# Substitutions in a minibinder against a SAF domain-containing protein

The target is a SAF domain-containing protein from Nitrospirota.

Target sequence: MRVPWYGLSLVASLGFAASVTLAQQDPALVFAVVTKISKDHKQVTAQVLDGTAVSEATLIPSDAILDNPIWKKLEICHSLKLEAWKQPEGYRIASVRGLDAGMLPMPLQGLAGDCLLRKALEVAPLVD

Starting binder sequence: DKPFNQVSRFARKVIKNLKKEGFSGKNLKIYIRELYNLFKEKYTDILRERFGKSDKQIKEFWEQLKKDYVN

Here is the predicted structure of the unmutated complex.
């Protein structure tokens, strides 16, 4: 058998080329404020900042993300720092971290503050 | 006065939560002013109609709350 070095030089070339090829779609850094959560936590709606614009989008967890403690404990008005791929149906989540609302980029801080105020008003009835 | 004390307690809880969420400085002041306006809108008719507070009592309460938190 004399599949030569061949593999070695090719492996080095493929390693280099594979790195270049595999890097063609990295997940984007996006920030989000959660506005809706489905009962099974599989469908989460958020106001998302991806670059300079805020838009409403669906956040789509993988099975690994569904098991993430941050995802399991999500609540309306939570602020998130995400790595995600933009897709036609929403953002497919690669990683999730909680974030203090005051640490959000300014376009989202207003939305987070408004969300927190509305949430507080819903649960503050006066009693006799 | 129980209904007025409840409103004050709710306001303090919301302000404490905003600070916990990292709001400070000018941004915190903006949200405290917005909170004040939303609470006035939510509770004024309730205080008058359900709890029998006079317009004078309600006005004085909102003025004091504004002085205490909104500046």
């Amino acid at each position: 058998m004399r599949v030569p070095w061949y593999g070695l030089s090719l492996v080095a070339s493929l390693g280099f080329a594979a790195s270049v090829t595999l890097a063609q779609q990295d997940p984007a850094l996006v920030f989000a404020v959660v506005t809706k959560i489905s009962k099974d936590h599989k469908q989460v709606t958020a106001q998302v900042l991806d670059g300079t614009a805020v838009s409403e989008a669906t956040l789509i967890p993988s099975d690994a993300i569904l098991d993430n403690p941050i995802w399991k404990k999500l609540e309306i008005c939570h602020s998130l720092k995400l790595e995600a791929w933009k897709q036609p149906e929403g953002y497919r989540i690669a990683s999730v971290r909680g974030l203090d609302a005051g640490m959000l980029p300014m376009p989202l801080q207003g939305l987070a503050g408004d969300c927190l105020l509305r949430k507080a008003l819903e649960v503050a009835p006066l009693v006799d | 006065d129980k209904p007025f004390n409840q409103v004050s307690r709710f306001a303090r809880k919301v302000i404490k939560n905003l600070k916990k969420e990292g709001f400070s400085g000018k941004n915190l002041k903006i949200y405290i002013r917005e909170l004040y306006n939303l609470f006035k809108e939510k509770y004024t008719d309730i205080l008058r109609e359900r709890f029998g507070k006079s317009d004078k009592q309600i006005k004085e309460f909102w003025e004091q709350l504004k002085k205490d938190y909104v500046n």

All structures and effects on binding described here are computed predictions rather than laboratory measurements.

## F10→I

Predicted binding by the F10→I variant resembles that of the template, the best design so far and at this point the starting sequence. In the binder's first helix, F10 rests against target A124, P125 and L126. The smaller isoleucine reaches only A124, suggesting that the ring's other contacts are dispensable. The template is unchanged.

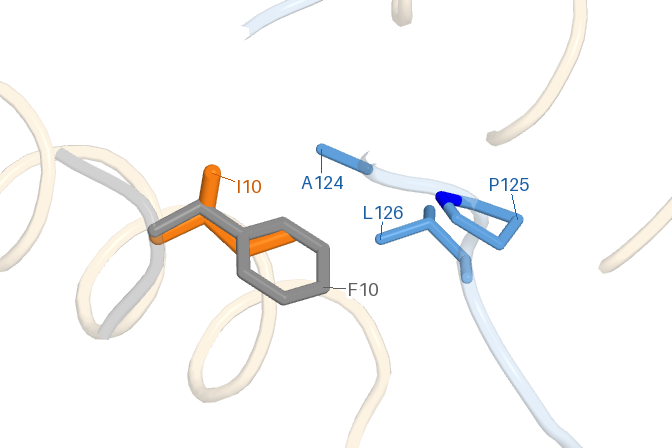
F10→I beside target A124, P125 and L126, with the old side chain in gray, the new one in orange and target residues in blue. In every panel, a dashed line is a polar contact in that particular model; the text goes by what most predictions agree on, which may be fewer bonds.

## V14→F

The V14→F variant's affinity is estimated to be close to the template's. Valine, in the first helix, touches target A120, while phenylalanine extends to L116 and L117 as well. The binder's F23 meanwhile loses contact with target G102. The larger group seems to fit without net benefit, and valine stays.

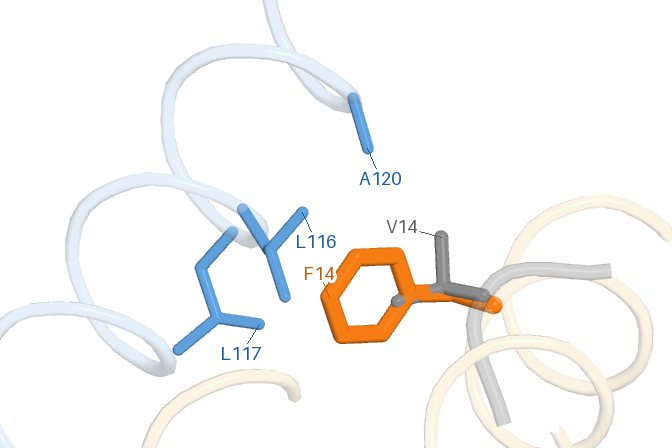
V14→F with target L116, L117 and A120.

## Q6→I, F10→I and F51→M

The predicted binding call for Q6→I, F10→I and F51→M together is a loss. In the template, all three residues lie against target L126. Q6 also hydrogen-bonds to the backbone of target V127, and F51, from the second helix, covers V127 and D128. The variant cannot be placed reliably on the target. Since F10→I alone is tolerated, the cost probably involves the other substitutions or a collective thinning of the packing around L126.

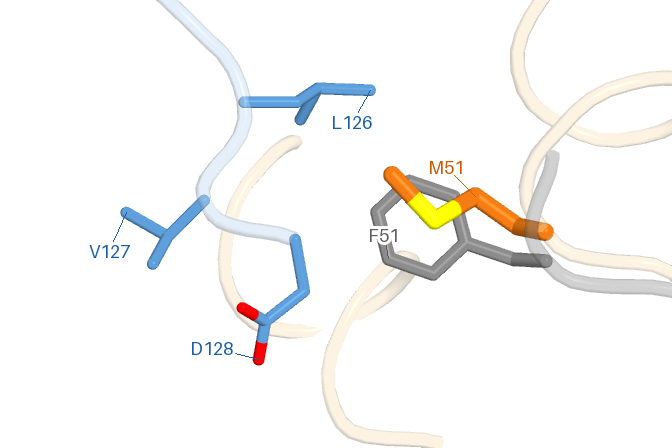
F51→M with target L126, V127 and D128.

## N17→G, E21→I and Y31→A

With N17→G, E21→I and Y31→A in place, the binder is expected to underperform the template. In the first helix, N17 only grazes target L116, whereas E21 packs against it and forms main-chain hydrogen bonds with target A101 and G102. Y31, in the second helix, bonds to the backbone of target Q109 and G110. No dependable bound structure emerges for the variant. Glycine may destabilize the helix, but its effect cannot be separated from the others.

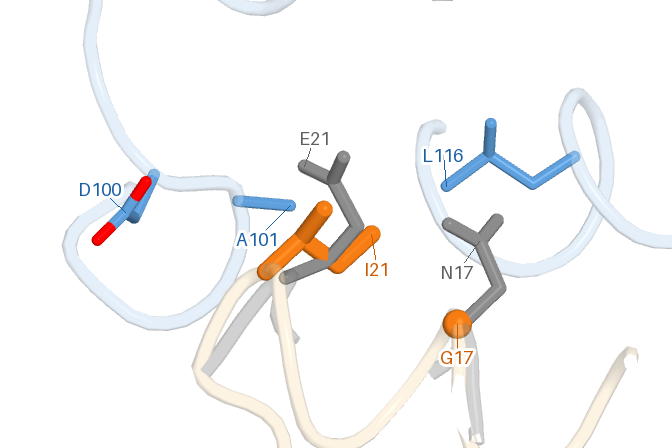
E21→I and N17→G with target D100, A101 and L116.

## E34→N

Modelled binding by the E34→N variant is similar to the template's. E34, in the second helix, lies on target L117 with its negative charge near that of target D114. Asparagine is neutral but scarcely reaches either residue, so relief from repulsion may be offset by lost packing. The substitution is not retained.

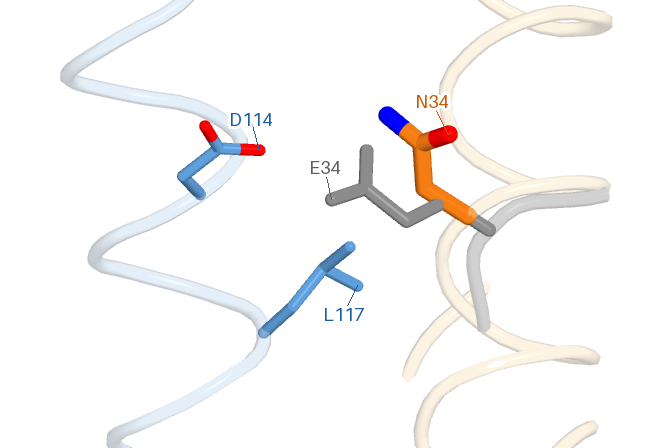
E34→N with target D114 and L117.

## F23→I, E34→Y and Y43→F

The affinity of the variant combining F23→I, E34→Y and Y43→F is estimated to be far lower than the template's. The binder's loop residue F23 normally contacts target A101 and G102, and E34 contacts L117. Y43, in the second helix, lies on target L126 and hydrogen-bonds to the backbone of A124. Phenylalanine lacks the hydroxyl for such a bond, but the variant's placement is uncertain and no single substitution can be blamed.

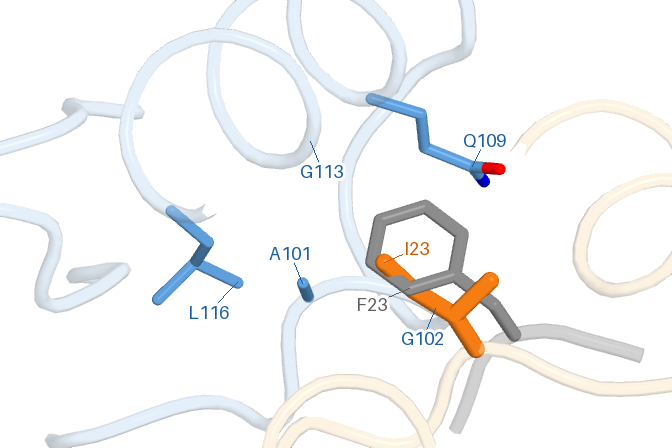
F23→I with target A101, G102, Q109, G113 and L116.

## Y31→E

The computed binding call for Y31→E is a large gain. Tyrosine hydrogen-bonds to the backbone of target Q109 and G110 and sits against G113. Glutamate keeps only the G113 contact and brings a like charge near target D114, while the binder's K2 gains contact with target V127. These contacts do not readily explain the gain, although a bulky ring may fit poorly so close to the target helix. This variant becomes the template.

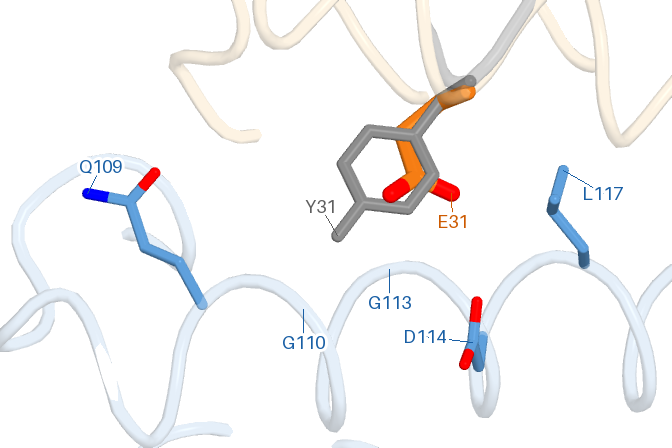
Y31→E with target Q109, G110, G113 and D114.

## F23→W

With F23→W in place, the binder is predicted to fall far short of the template. In this template, the loop's phenylalanine touches target A101 and G113. Tryptophan adds G102 and Q109, while the binder's K2 loses target V127. The wider contact does not account for the loss; possibly the larger ring strains the way the loop sits on the target.

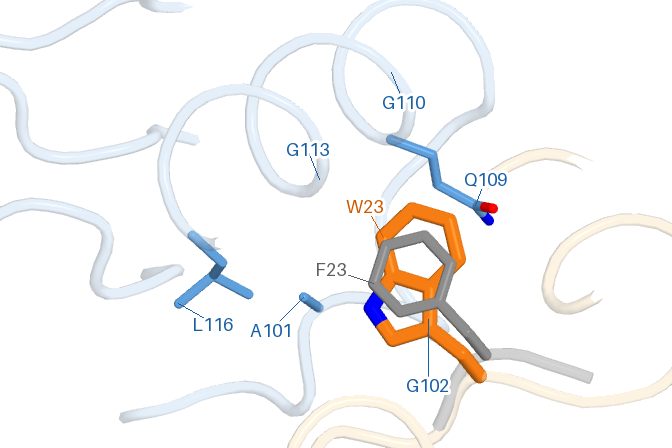
F23→W with target A101, G102, Q109 and G113.

## V7→E

Predicted binding by the V7→E variant trails that of the template by a wide margin. V7, in the first helix, makes a nonpolar contact with target L126. The variant has no well-defined bound position, so the cause can only be inferred: a carboxylate pressed against leucine would give up water without finding a polar partner.

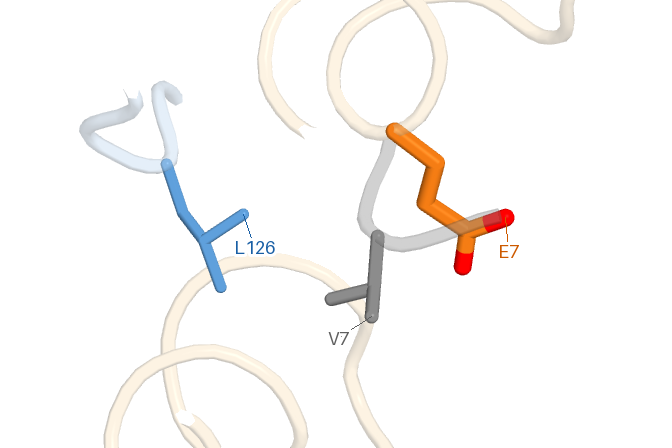
V7→E near target L126, with the variant laid onto the template's pose.

## E34→K

The E34→K variant's affinity is estimated to be higher than the template's. Lysine preserves glutamate's packing against target L117, and adds a salt bridge with D114 and a hydrogen bond to the backbone of G110. Since asparagine makes little difference at this position in the starting design, the benefit probably comes from a long, positively charged side chain rather than from simply removing the acid. E34→K joins Y31→E in the template.

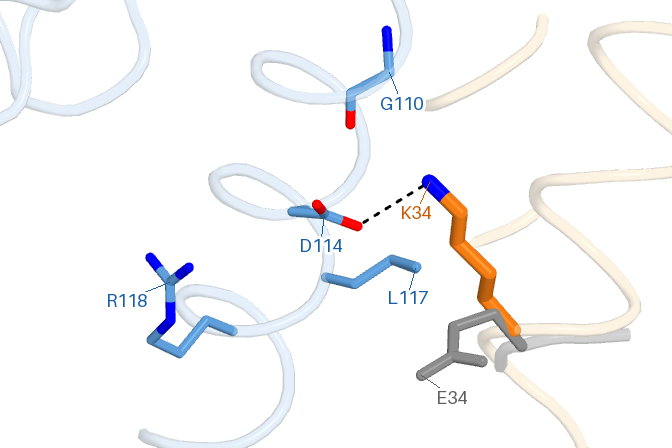
E34→K with target G110, D114, L117 and R118.

## E31→W

The modelled binding call for E31→W is a loss. Where glutamate packs only against target G113, tryptophan spreads over G110, G113, D114 and L117. The binder's K34, one helical turn away, loses its salt bridge, hydrogen bond and packing. The ring appears to displace a more useful neighbor from the same patch.

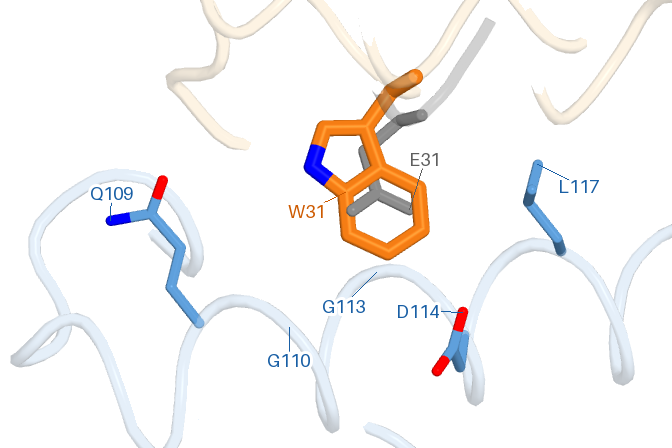
E31→W with target G110, G113, D114 and L117.

## L35→V, K42→Y and Y43→Q

With L35→V, K42→Y and Y43→Q in its second helix, the binder is expected to underperform the template severely. V35 still touches target L117, and Q43 still touches L126, but tyrosine's hydrogen bond to the A124 backbone is gone. K42 both packs against target L121 and bonds to its backbone, whereas Y42 finds no stable partner. The binder's Q6 and E31 also lose contacts, suggesting a broad disturbance that cannot be assigned to one substitution.

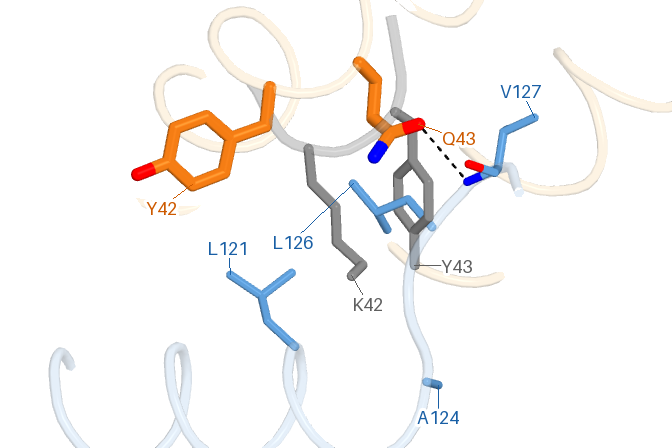
Y43→Q and K42→Y with target L121, A124, L126 and V127.

## F10→I alongside E31 and K34

Computed binding by the F10→I variant again resembles that of the template. As before, isoleucine keeps target A124 and gives up P125 and L126. New contacts between binder Q6 and target V127, and between binder L18 and target L117, may compensate. The template keeps phenylalanine.

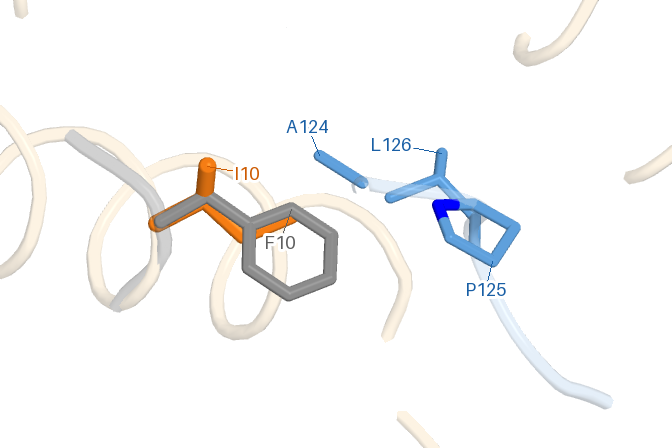
F10→I with target A124, P125 and L126.

## E31→R

The E31→R variant's affinity is estimated to be far below the template's. Arginine stays against target G113, replaces the like-charge pairing at D114 with a salt bridge, and bonds to the G110 backbone. However, binder K34 loses its own bond to G110, binder Y43 loses its bond to target A124, and binder F10 leaves target P125. Arginine may compete with the nearby lysine and shift the binder, at a cost that outweighs the attractive local chemistry.

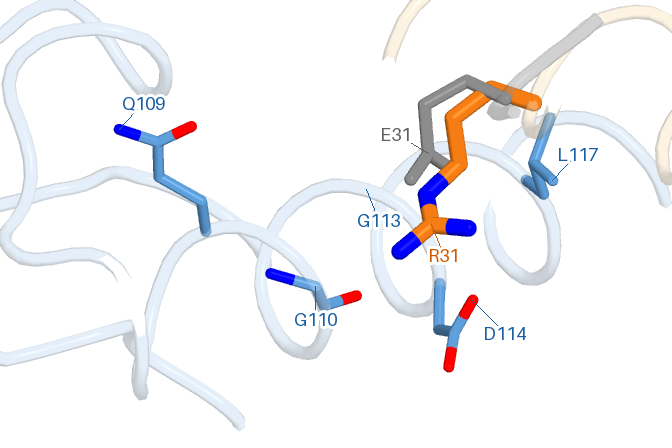
E31→R with target G110, G113 and D114.

## K34→S

The predicted binding call for K34→S is a large loss. Serine only brushes target D114 and L117, forfeiting lysine's salt bridge, packing and hydrogen bond to G110. The similarly short asparagine is tolerated in the starting design, but there it replaces glutamate, which has no salt bridge to lose. Lysine may also help by balancing the charge of binder E31 near D114.

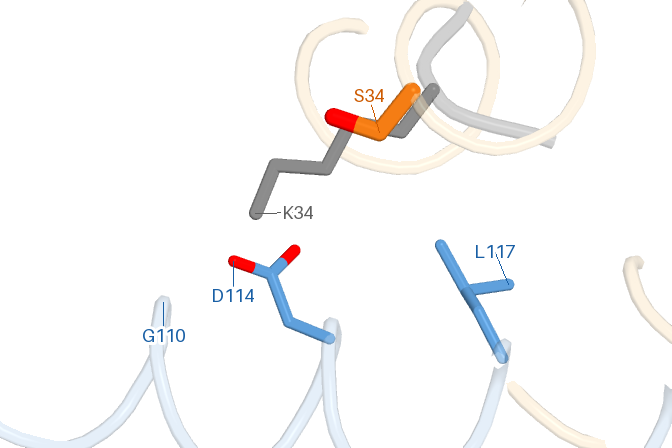
K34→S with target G110, D114 and L117.

## G22→P, K42→R and R50→M

With G22→P, K42→R and R50→M in place, the binder is predicted to perform far worse than the template. In the template, loop residue G22 hardly meets target G102, K42 holds target L121, and second-helix R50 bonds to the backbone of target L126 and pairs with D128. The variant yields no reliable complex. Methionine cannot form that salt bridge and proline restricts the loop, but the individual effects remain unresolved.

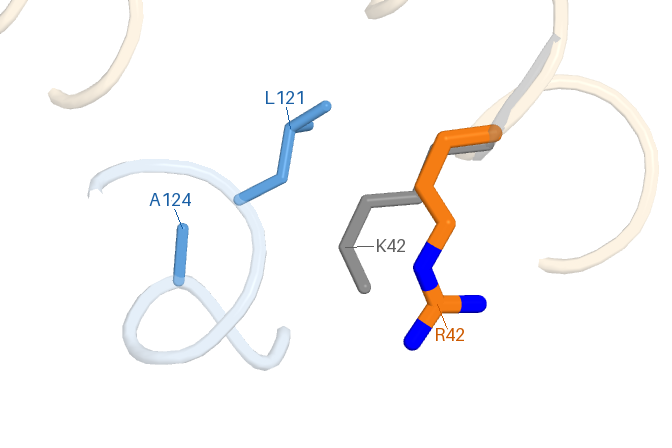
K42→R near target L121 and A124, with the variant laid onto the template's pose.

## N27→D

Modelled binding by the N27→D variant is comparable to the template's. Early in the second helix, asparagine touches target M106 and hydrogen-bonds to Q109, while aspartate merely rests against Q109. The lost interactions therefore seem to contribute little. The template retains N27.

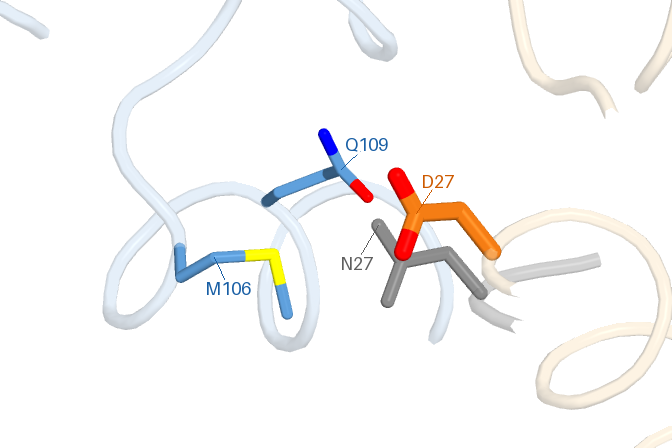
N27→D with target M106 and Q109.

## F10→I, K20→Q and F39→M

The affinity of the variant carrying F10→I, K20→Q and F39→M is estimated to exceed the template's. I10 again keeps only target A124. Q20, in the first helix, is as marginal to target D100 as lysine is, and M39, in the second, takes over phenylalanine's contact with target L121. Elsewhere, binder L18 and L35 gain packing against target L117 and L121, respectively.

Slimmer side chains may let the helices settle against these leucines. F10→I alone is neutral in both backgrounds tried, so the gain presumably needs at least one of the other substitutions. All three are carried forward.

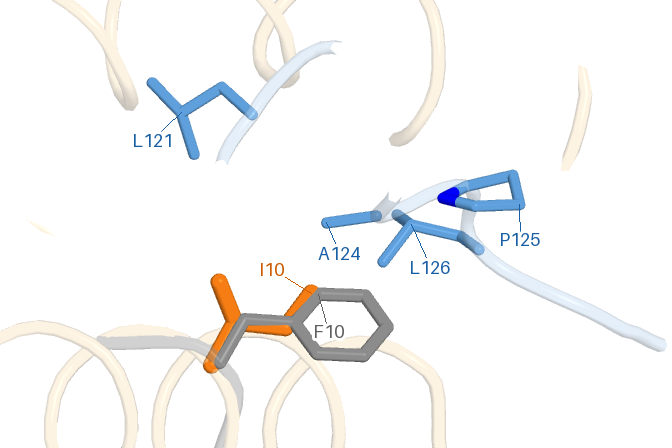
F10→I with target L121, A124, P125 and L126.

## The design combining F10→I, K20→Q, Y31→E, E34→K and F39→M

The best design overall carries these five substitutions. It is predicted to bind far better than the starting sequence, and its interface is modelled with confidence.

Final binder sequence: DKPFNQVSRIARKVIKNLKQEGFSGKNLKIEIRKLYNLMKEKYTDILRERFGKSDKQIKEFWEQLKKDYVN

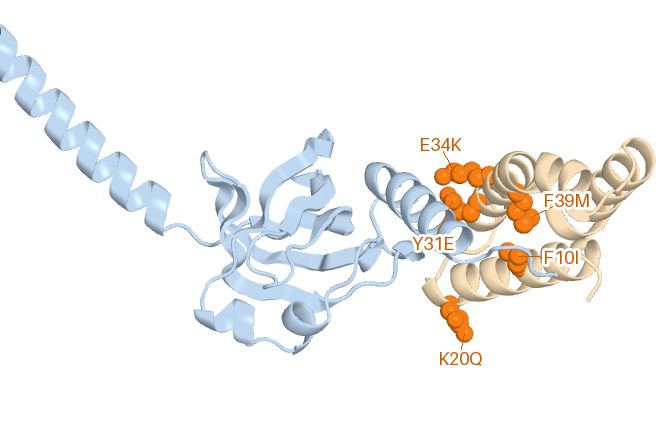
The final complex, with the target in pale blue, the binder in pale orange and side chains that differ from the start as orange spheres.

The predictions favor a binder that covers the target's nonpolar surface with nonpolar side chains. Binder L18, L35, L38 and M39 meet target L117 and L121; binder V14 and I10 meet A120 and A124; and binder V7, Y43, L47 and F51 gather around L126. Hydrogen bonds to the target backbone from binder Q6, E21, K42, Y43 and R50 accompany this packing, as does the salt bridge between binder R50 and target D128. These polar positions are changed only in combination, so their individual importance is uncertain.

The clearest preferences lie opposite target G110 to L117. The predictions favor lysine at binder position 34, long enough to lie on L117 and pair with D114, together with glutamate at position 31 and phenylalanine at position 23. Positions 10, 14 and 27 tolerate the alternatives tried. The predictions disfavor tyrosine, tryptophan or arginine at 31, tryptophan at 23, shortening K34 to serine, and an acidic residue at 7. On this surface, a side chain's additional contacts are a poor guide to predicted binding, especially when they come at a neighbor's expense.